# Mutating a nanobody against a Sphingobacterium protein

The target is a secretion system C-terminal sorting domain-containing protein from Sphingobacterium.

Target sequence: MASSFPFSSTTHQYRISSVSKIDPIKDEKIITNVKVFYNPVAEQITMTFKLSKQNNVTIKVMDALGNEVLNLMNGSLEAGIQSLSFEANGKVTTGVYFVRVSSNAETVVKRISVR

Starting nanobody, numbered sequentially along the chain: QVQLVESGGALVQPGGSLRLSCAASGRTGSFNTMRWYRQAPGKEREWVAYILLSAGQTLYEDSVKGRFTISRDDARNTVYLQMNSLKPEDTAVYYCAATEISGGRPHDYWGQGTQVTVSS

Structure prediction before any mutation:
């Protein structure tokens, strides 16, 4: 059956090659080591993370109901350790909030509690 | 228009100290973070330290913790790297960088570097 197909009679060779390329997900993780803090003295949200390569990064703050309360950043950042701080501007009051750091399809969410 | 100028690199003996300076000029009020990197011959550039300019928080790469201190002088728009207990493996060109975030858009600026050599 496979050997008589005019397109290709050696179908078994491409079965081997597909196994070796299957799981690059571990090697393509773009955002790692995310830490987020609320600094009540400065009234700022601070964060650190590592980018494995230069890529576009979006950072937002969501309340406990999932509503966006802050859109902090959207743009390209260089590879390596990133450290940023952002004014909360009175929009992060007492409660639980979620900071969403995204690049491509990869998203990391960190919970912060503001007292 | 924005410029970062490093200074203070020198030849020192192991165990010695240096203070590097990174003077910022131009439109600097929107700088979010200033950072130090270094690059040794034949190696990739690596992060050393950062300071969050609005909050003053600092972070250090593990091999320099306890030996290096990043600080700032807001009146002079200058960030310092105090380097103590220097070792031969600290030999590198040291670069200052700044991240500006304006309208939610980041932009990085880089200095040209200053050479630090630790050798007897």

Every structure and binding outcome here comes from a computed model of the interface, not from a measurement.

## T33D and S54R

Is binding lost with T33D in the nanobody's CDR1 loop and S54R in CDR2?

Result: Yes, predicted binding declines sharply.

Originally, T33 hydrogen-bonds to the backbone of target S83, and S54 to target Q44. The variant cannot be placed reliably on the target. Charged replacements may suit these small polar sites poorly, though either could be responsible. The starting design stays.

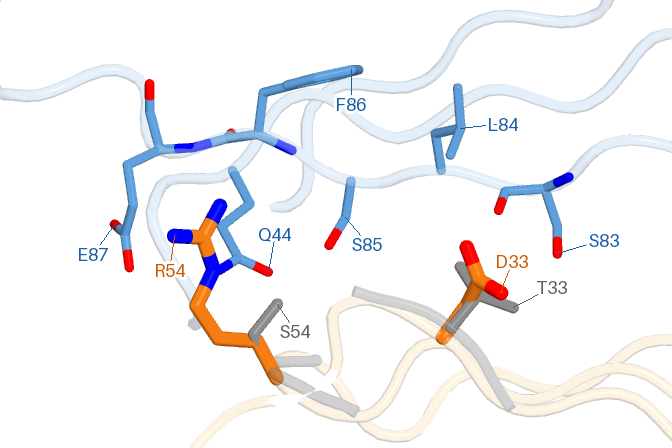
T33D and S54R overlaid on the earlier pose near target Q44 and S83, with old side chains gray, new ones orange and target residues blue. Dashes in these pictures mark polar contacts in a single prediction; some don't hold up in repeat predictions, and the text doesn't count them.

## Q57T and G104V

If Q57T in CDR2 and G104V in CDR3 went into the binder, would the complex be more or less stable?

Result: Much less stable, the model predicts.

Q57 only grazes target N39 and T46, while G104 forms a backbone hydrogen bond with target N74. No dependable binding arrangement emerges, so both mutations are dropped. Branched valine may restrict a loop shape that glycine adopts easily.

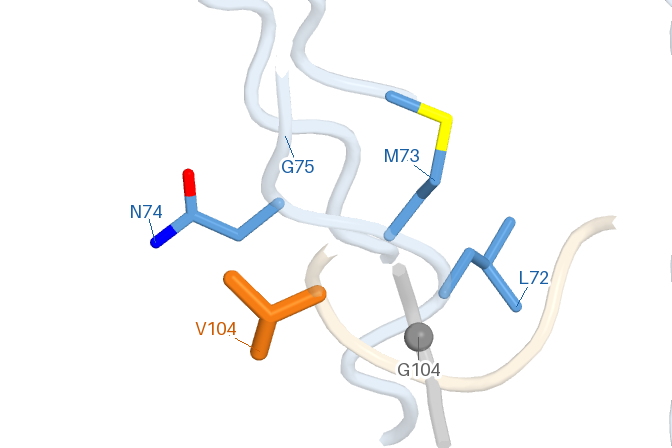
G104V overlaid on the earlier pose beside target L72 through G75.

## R35H and S54N

Are R35H in CDR1 and S54N in CDR2 likely to strengthen binding?

Result: No, they are predicted to weaken it greatly.

R35 lightly touches target I81, Q82 and S83, and S54 bonds to target Q44. Both replacements remain polar but change the side chain's reach. The resulting complex is too uncertain to show which matters, and neither is kept.

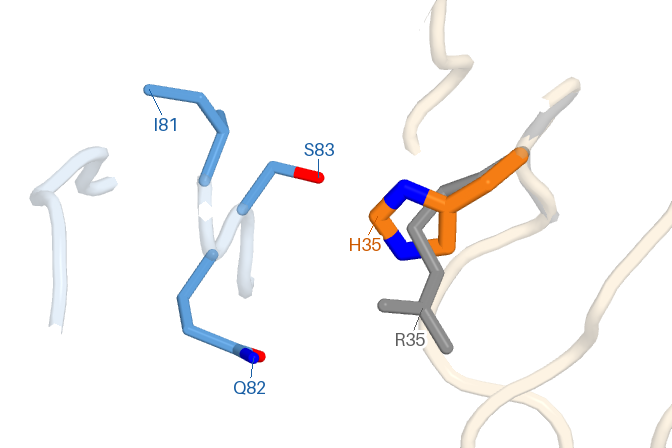
R35H overlaid on the earlier pose near target I81, Q82 and S83.

## G104V and D108R

Is binding lost with G104V and D108R, both in CDR3?

Result: Yes, modelled binding falls steeply.

D108 sits near target E78, another negative charge, so arginine looks attractive. Yet the variant finds no convincing fit and is discarded. Valine may disturb the backbone bond to target N74, masking any benefit of the charge reversal.

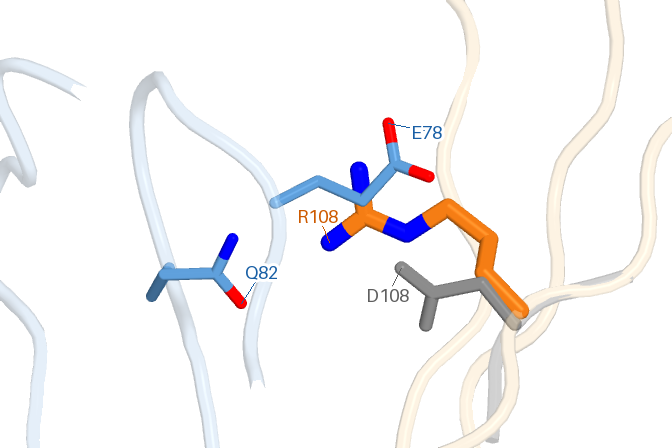
D108R overlaid on the earlier pose near target E78 and Q82.

## L52F and R105G

With L52F in CDR2 and R105G in CDR3, would the complex be more or less stable?

Result: Far less stable, by prediction.

L52 rests against target T46, S83, L84 and S85, whereas R105 just brushes target N74. The new contacts are uncertain, but phenylalanine could crowd the target's strands, and glycine could loosen CDR3. Neither is retained.

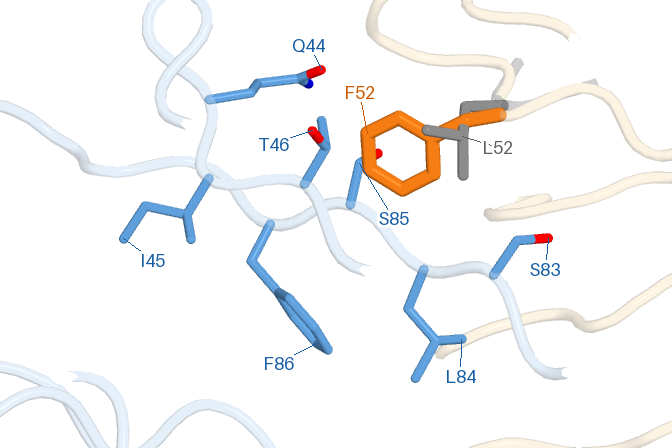
L52F overlaid on the earlier pose against target T46 and S83 through F86.

## S54G and A55S

Are the neighboring CDR2 mutations S54G and A55S likely to strengthen binding?

Result: No, expected binding is much weaker.

Glycine removes the hydroxyl that S54 offers target Q44. A55 only skims target N39 and Q44, and a hydroxyl there apparently does not compensate. The model cannot settle on a placement, and the pair is set aside.

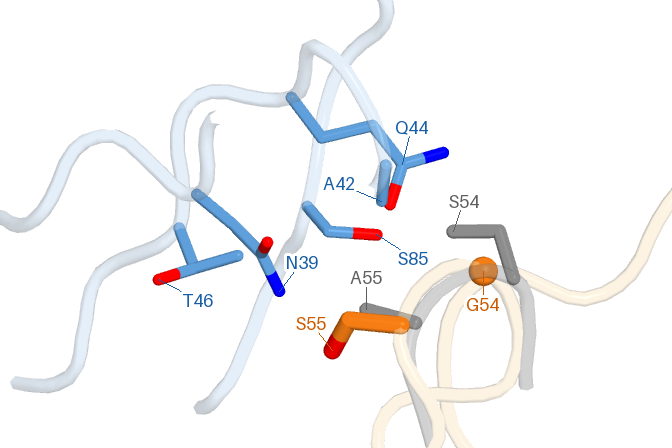
S54G and A55S overlaid on the earlier pose near target N39 and Q44.

## N32W and T33L

Is binding lost with N32W and T33L in CDR1?

Result: Yes, computed binding drops heavily.

N32 and T33 hydrogen-bond to the target backbone at S85 and S83, respectively. Bulky, largely nonpolar replacements are probably poor partners for a strand's exposed backbone. The variant has no trustworthy docking position and is dropped.

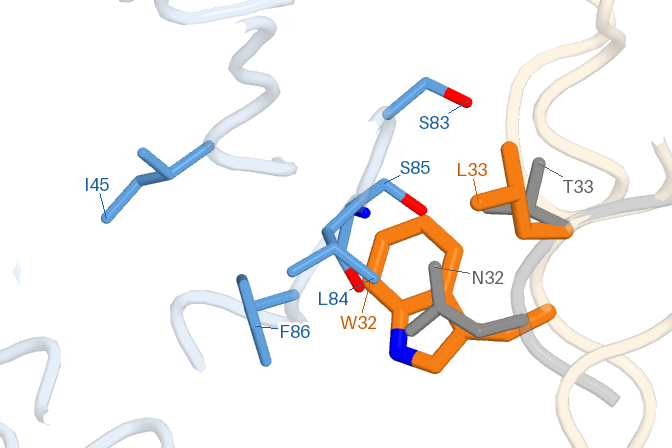
N32W and T33L overlaid on the earlier pose along target S83 through F86.

## G104L and P106L

If G104L and P106L went into CDR3, would the complex be more or less stable?

Result: Much less stable in the model.

G104 bonds to the backbone of target N74, and P106 nestles against target M73, G75 and L77. Glycine and proline may shape this loop in ways leucines cannot, although the variant's geometry is unresolved. The original residues stay.

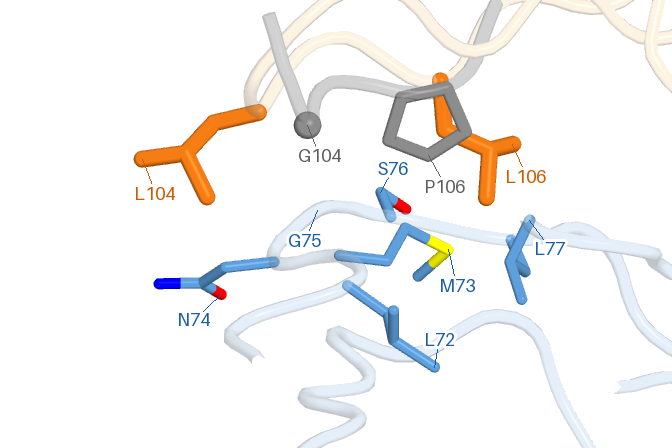
G104L and P106L overlaid on the earlier pose beside target L72 through L77.

## L52I and S54G

Are L52I and S54G in CDR2 likely to strengthen binding?

Result: No, the prediction is a large loss.

Isoleucine branches closer to the backbone than leucine, which may spoil the fit over target S83 to S85. Glycine again removes the hydroxyl facing target Q44. The modelled complex is unreliable, and neither mutation is kept.

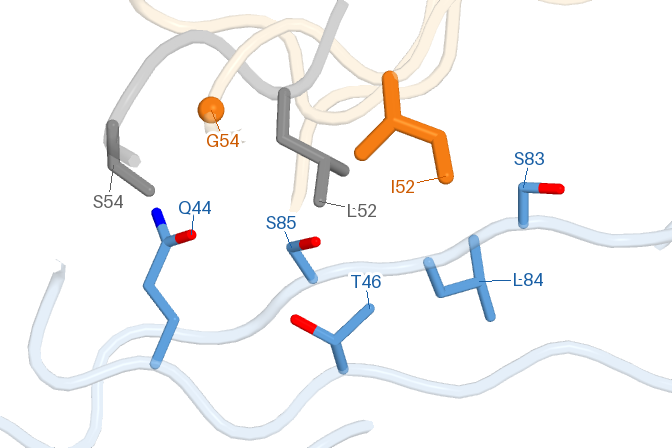
L52I and S54G near target Q44, T46 and S83 through S85.

## L52T and A55S

Is binding lost with L52T and A55S in CDR2?

Result: Yes, predicted binding declines severely.

Threonine is smaller and more polar than leucine, so it probably covers target T46 and S83 to S85 less well. A55S alters a marginal contact near target Q44. With no credible placement for the variant, the starting design remains the best so far.

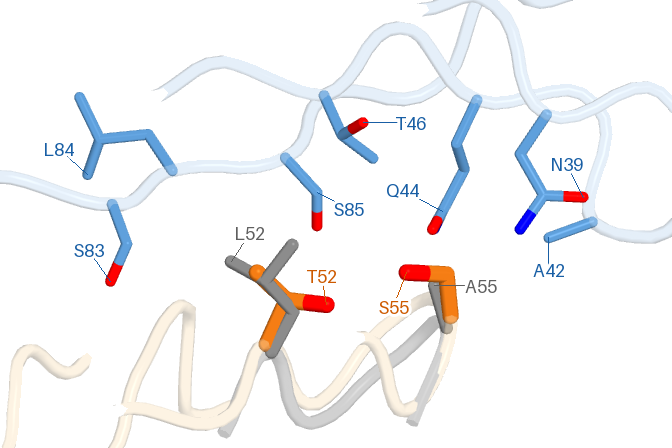
L52T and A55S overlaid on the earlier pose near target Q44, T46 and S83 through S85.

## T99L and D108T

If T99L and D108T went into CDR3, would the complex be more or less stable?

Result: More stable, the model predicts.

T99 only grazes target L84, but L99 makes a hydrophobic contact with target L77. Neutral T108 lightly touches target E78, removing a like-charge pairing. Elsewhere, binder Y50 settles against target I81 and Q82 and gains a hydrogen bond to the I81 backbone.

Better packing and reduced repulsion could both contribute. The two mutations are carried forward together in the best design so far.

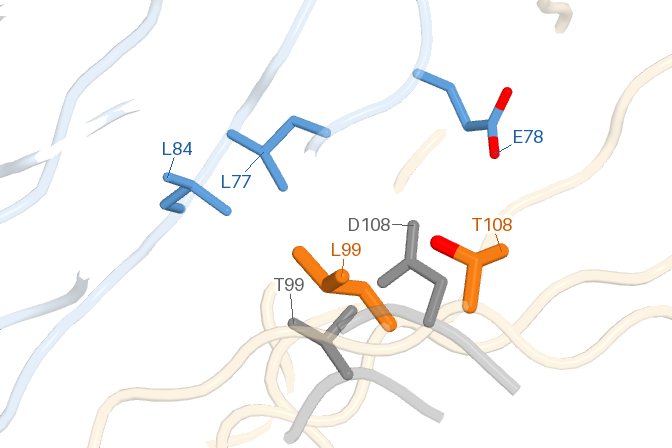
T99L and D108T with target L77, E78 and L84.

## L52Q and P106L

Are L52Q in CDR2 and P106L in CDR3 likely to strengthen binding?

Result: No, they are expected to weaken it greatly.

Q52 touches and hydrogen-bonds to target S83 but gives up target L84 and S85. L106 keeps proline's partners and adds a backbone bond to target N74. Despite gains elsewhere, binder L99 leaves target L77, and binder S54 loses a bond to target S85. The new hydrogen bonds apparently cannot repay these losses, and the pair is dropped.

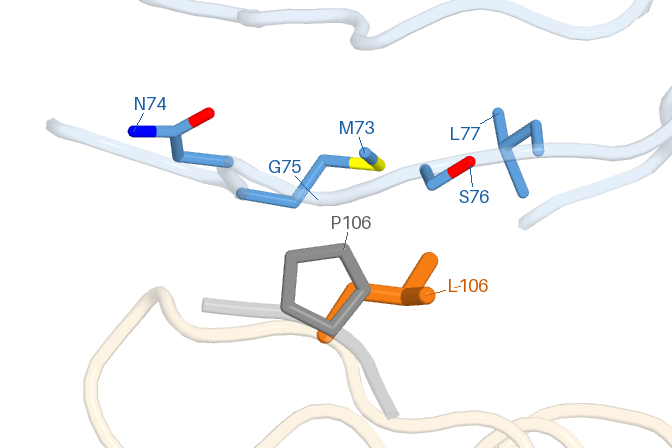
P106L beside target M73 through L77.

## L52S and S54N

Is binding lost with L52S and S54N in CDR2?

Result: Yes, modelled binding declines.

Neither new residue holds a steady contact, so leucine's packing over target S83 to S85 and serine's bonds to target Q44 and S85 disappear. Binder Y50 also loses its bond to target I81. A new salt bridge between framework R45 and target E78 seems insufficient to compensate. Neither mutation stays.

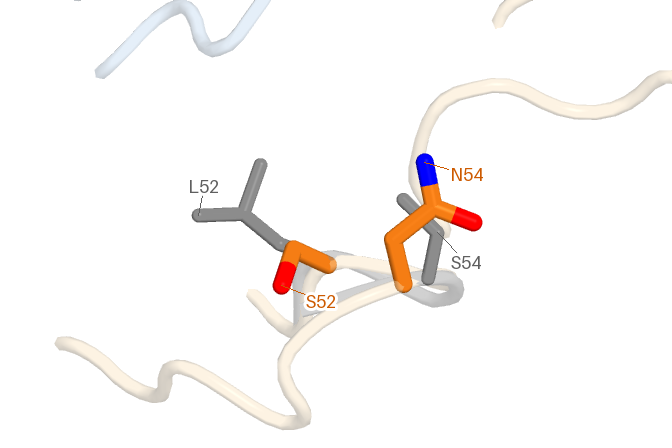
L52S and S54N with the old binder overlaid on the new pose, and no target residue close enough to draw.

## G104Y and R105Y

With G104Y and R105Y in CDR3, would the complex be more or less stable?

Result: Less stable, by prediction.

Y104 preserves the backbone bond to target N74 and adds contact with target L72 and M73, so glycine is not essential for that bond. Y105, like arginine, only brushes target N74. The contacts do not explain the decline, and the variant is set aside.

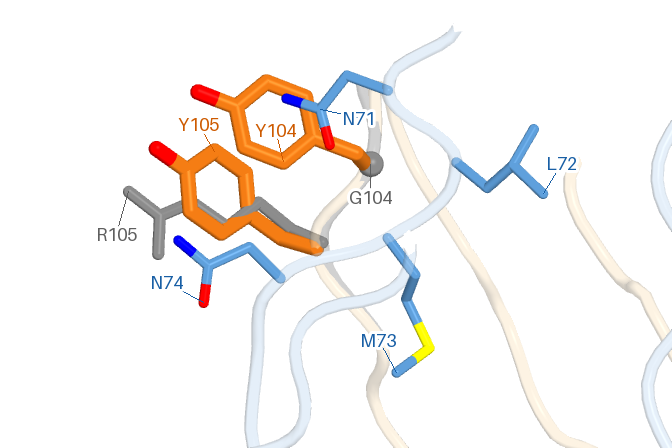
G104Y and R105Y beside target N71 through N74.

## A55T and I101S

Are A55T in CDR2 and I101S in CDR3 likely to strengthen binding?

Result: No, computed binding is far weaker.

A55 scarcely meets target Q44, but I101 lies against the hydrophobic target residues M73 and F86. Small, polar serine would cover that patch poorly, making it the likelier cause, though the variant's placement is too uncertain to tell. Both mutations are discarded.

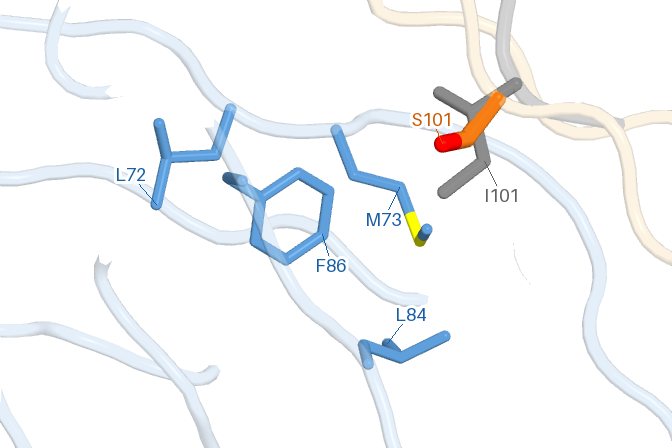
I101S near target L72, M73, L84 and F86.

## F31I and H107R

Is binding lost with F31I in CDR1 and H107R in CDR3?

Result: No, predicted binding improves.

Neither position contacts the target consistently, before or after. Binder L52 does regain the contact with target T46 that it has in the starting design. An indirect effect on loop shape is possible, but the contacts do not establish a cause. Both mutations join T99L and D108T in the best design so far.

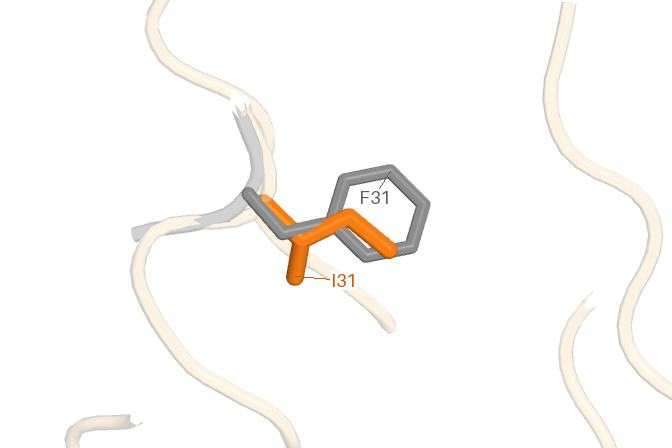
F31I, with no target residue close enough to draw.

## R35N and Y50T

If R35N in CDR1 and Y50T in CDR2 went into the binder, would the complex be more or less stable?

Result: Much less stable in the model.

R35 now hydrogen-bonds to target Q82, while Y50 spans target I81 to S83 and bonds to the I81 backbone. Their shorter replacements reach only target S83, which T50 bonds to and N35 grazes. The binder shifts and makes new contacts, but its L52, L99 and I101 lose target L84, L77 and M73, respectively. The longer side chains may help hold it in register, and they stay.

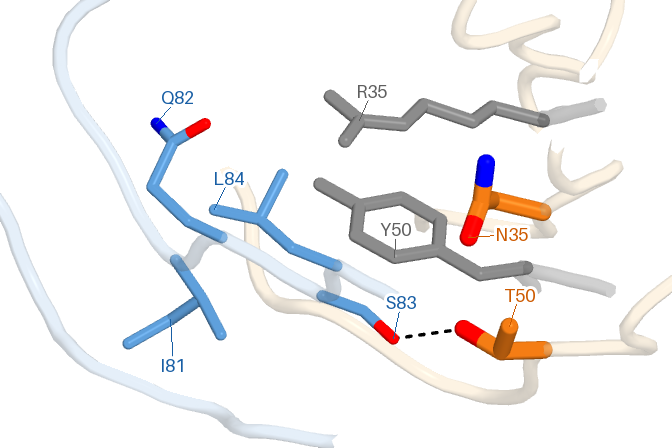
R35N and Y50T along target I81 through L84.

## L52I and S54R

Are L52I and S54R in CDR2 likely to strengthen binding?

Result: No, they are predicted to weaken it.

I52 still covers target S83 to S85 but misses target T46. R54 trades the hydrogen bond to target Q44 for packing and a salt bridge with target E87. That exchange apparently does not pay, and neither mutation is kept.

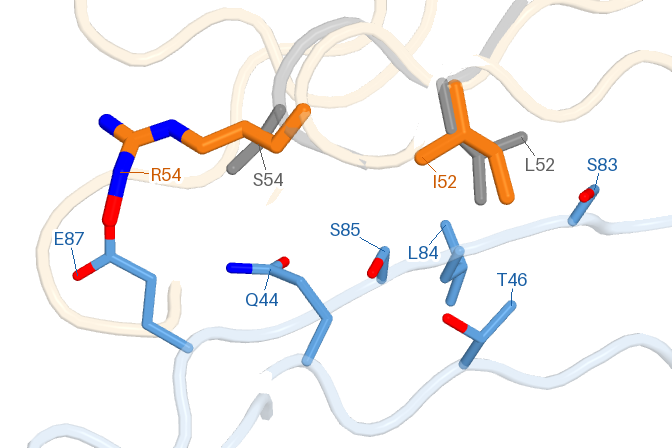
L52I and S54R near target Q44, T46, S83 through S85 and E87.

## The design with F31I, T99L, H107R and D108T

The best design overall carries these four mutations. It is predicted to bind far better than the starting nanobody, with moderate confidence in the modelled interface.

Final sequence: QVQLVESGGALVQPGGSLRLSCAASGRTGSINTMRWYRQAPGKEREWVAYILLSAGQTLYEDSVKGRFTISRDDARNTVYLQMNSLKPEDTAVYYCAALEISGGRPRTYWGQGTQVTVSS

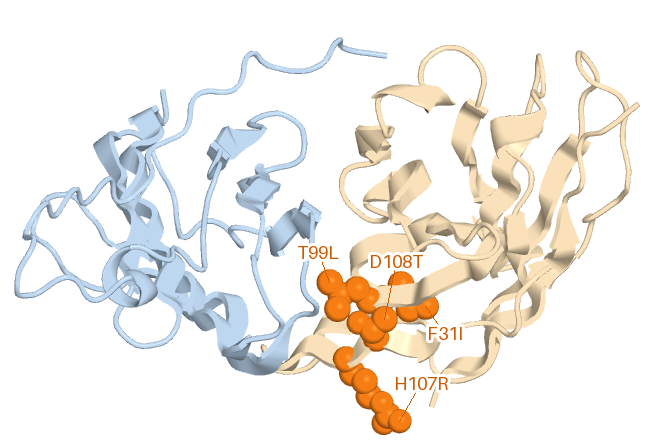
The final complex, with the target pale blue, the binder pale orange and side chains that differ from the start as orange spheres.

## What this target wants from a binder

The predictions favor a CDR3 that covers the target's hydrophobic residues: L99 against target L77, I101 against target M73 and F86, and P106 across target M73, G75 and L77. G104 supplies a backbone bond to target N74, and the favored design has neutral threonine at 108, near target E78.

Along target I81 to S85, the predictions favor a mix of packing and hydrogen bonds from the binder: an aromatic Y50, leucine at 52, a small polar N32 and a long polar R35, supported by framework W47. A small hydroxyl side chain at binder position 54 suits target Q44.

They argue against shortening binder residues 35 and 50, making 101 polar, or adding bulk at 32, 33 and 104. Every variant replacing binder L52, S54 or G104 fares worse, even when it gains a hydrogen bond or salt bridge. Because all the mutations come in pairs, these preferences remain inferences about the individual positions.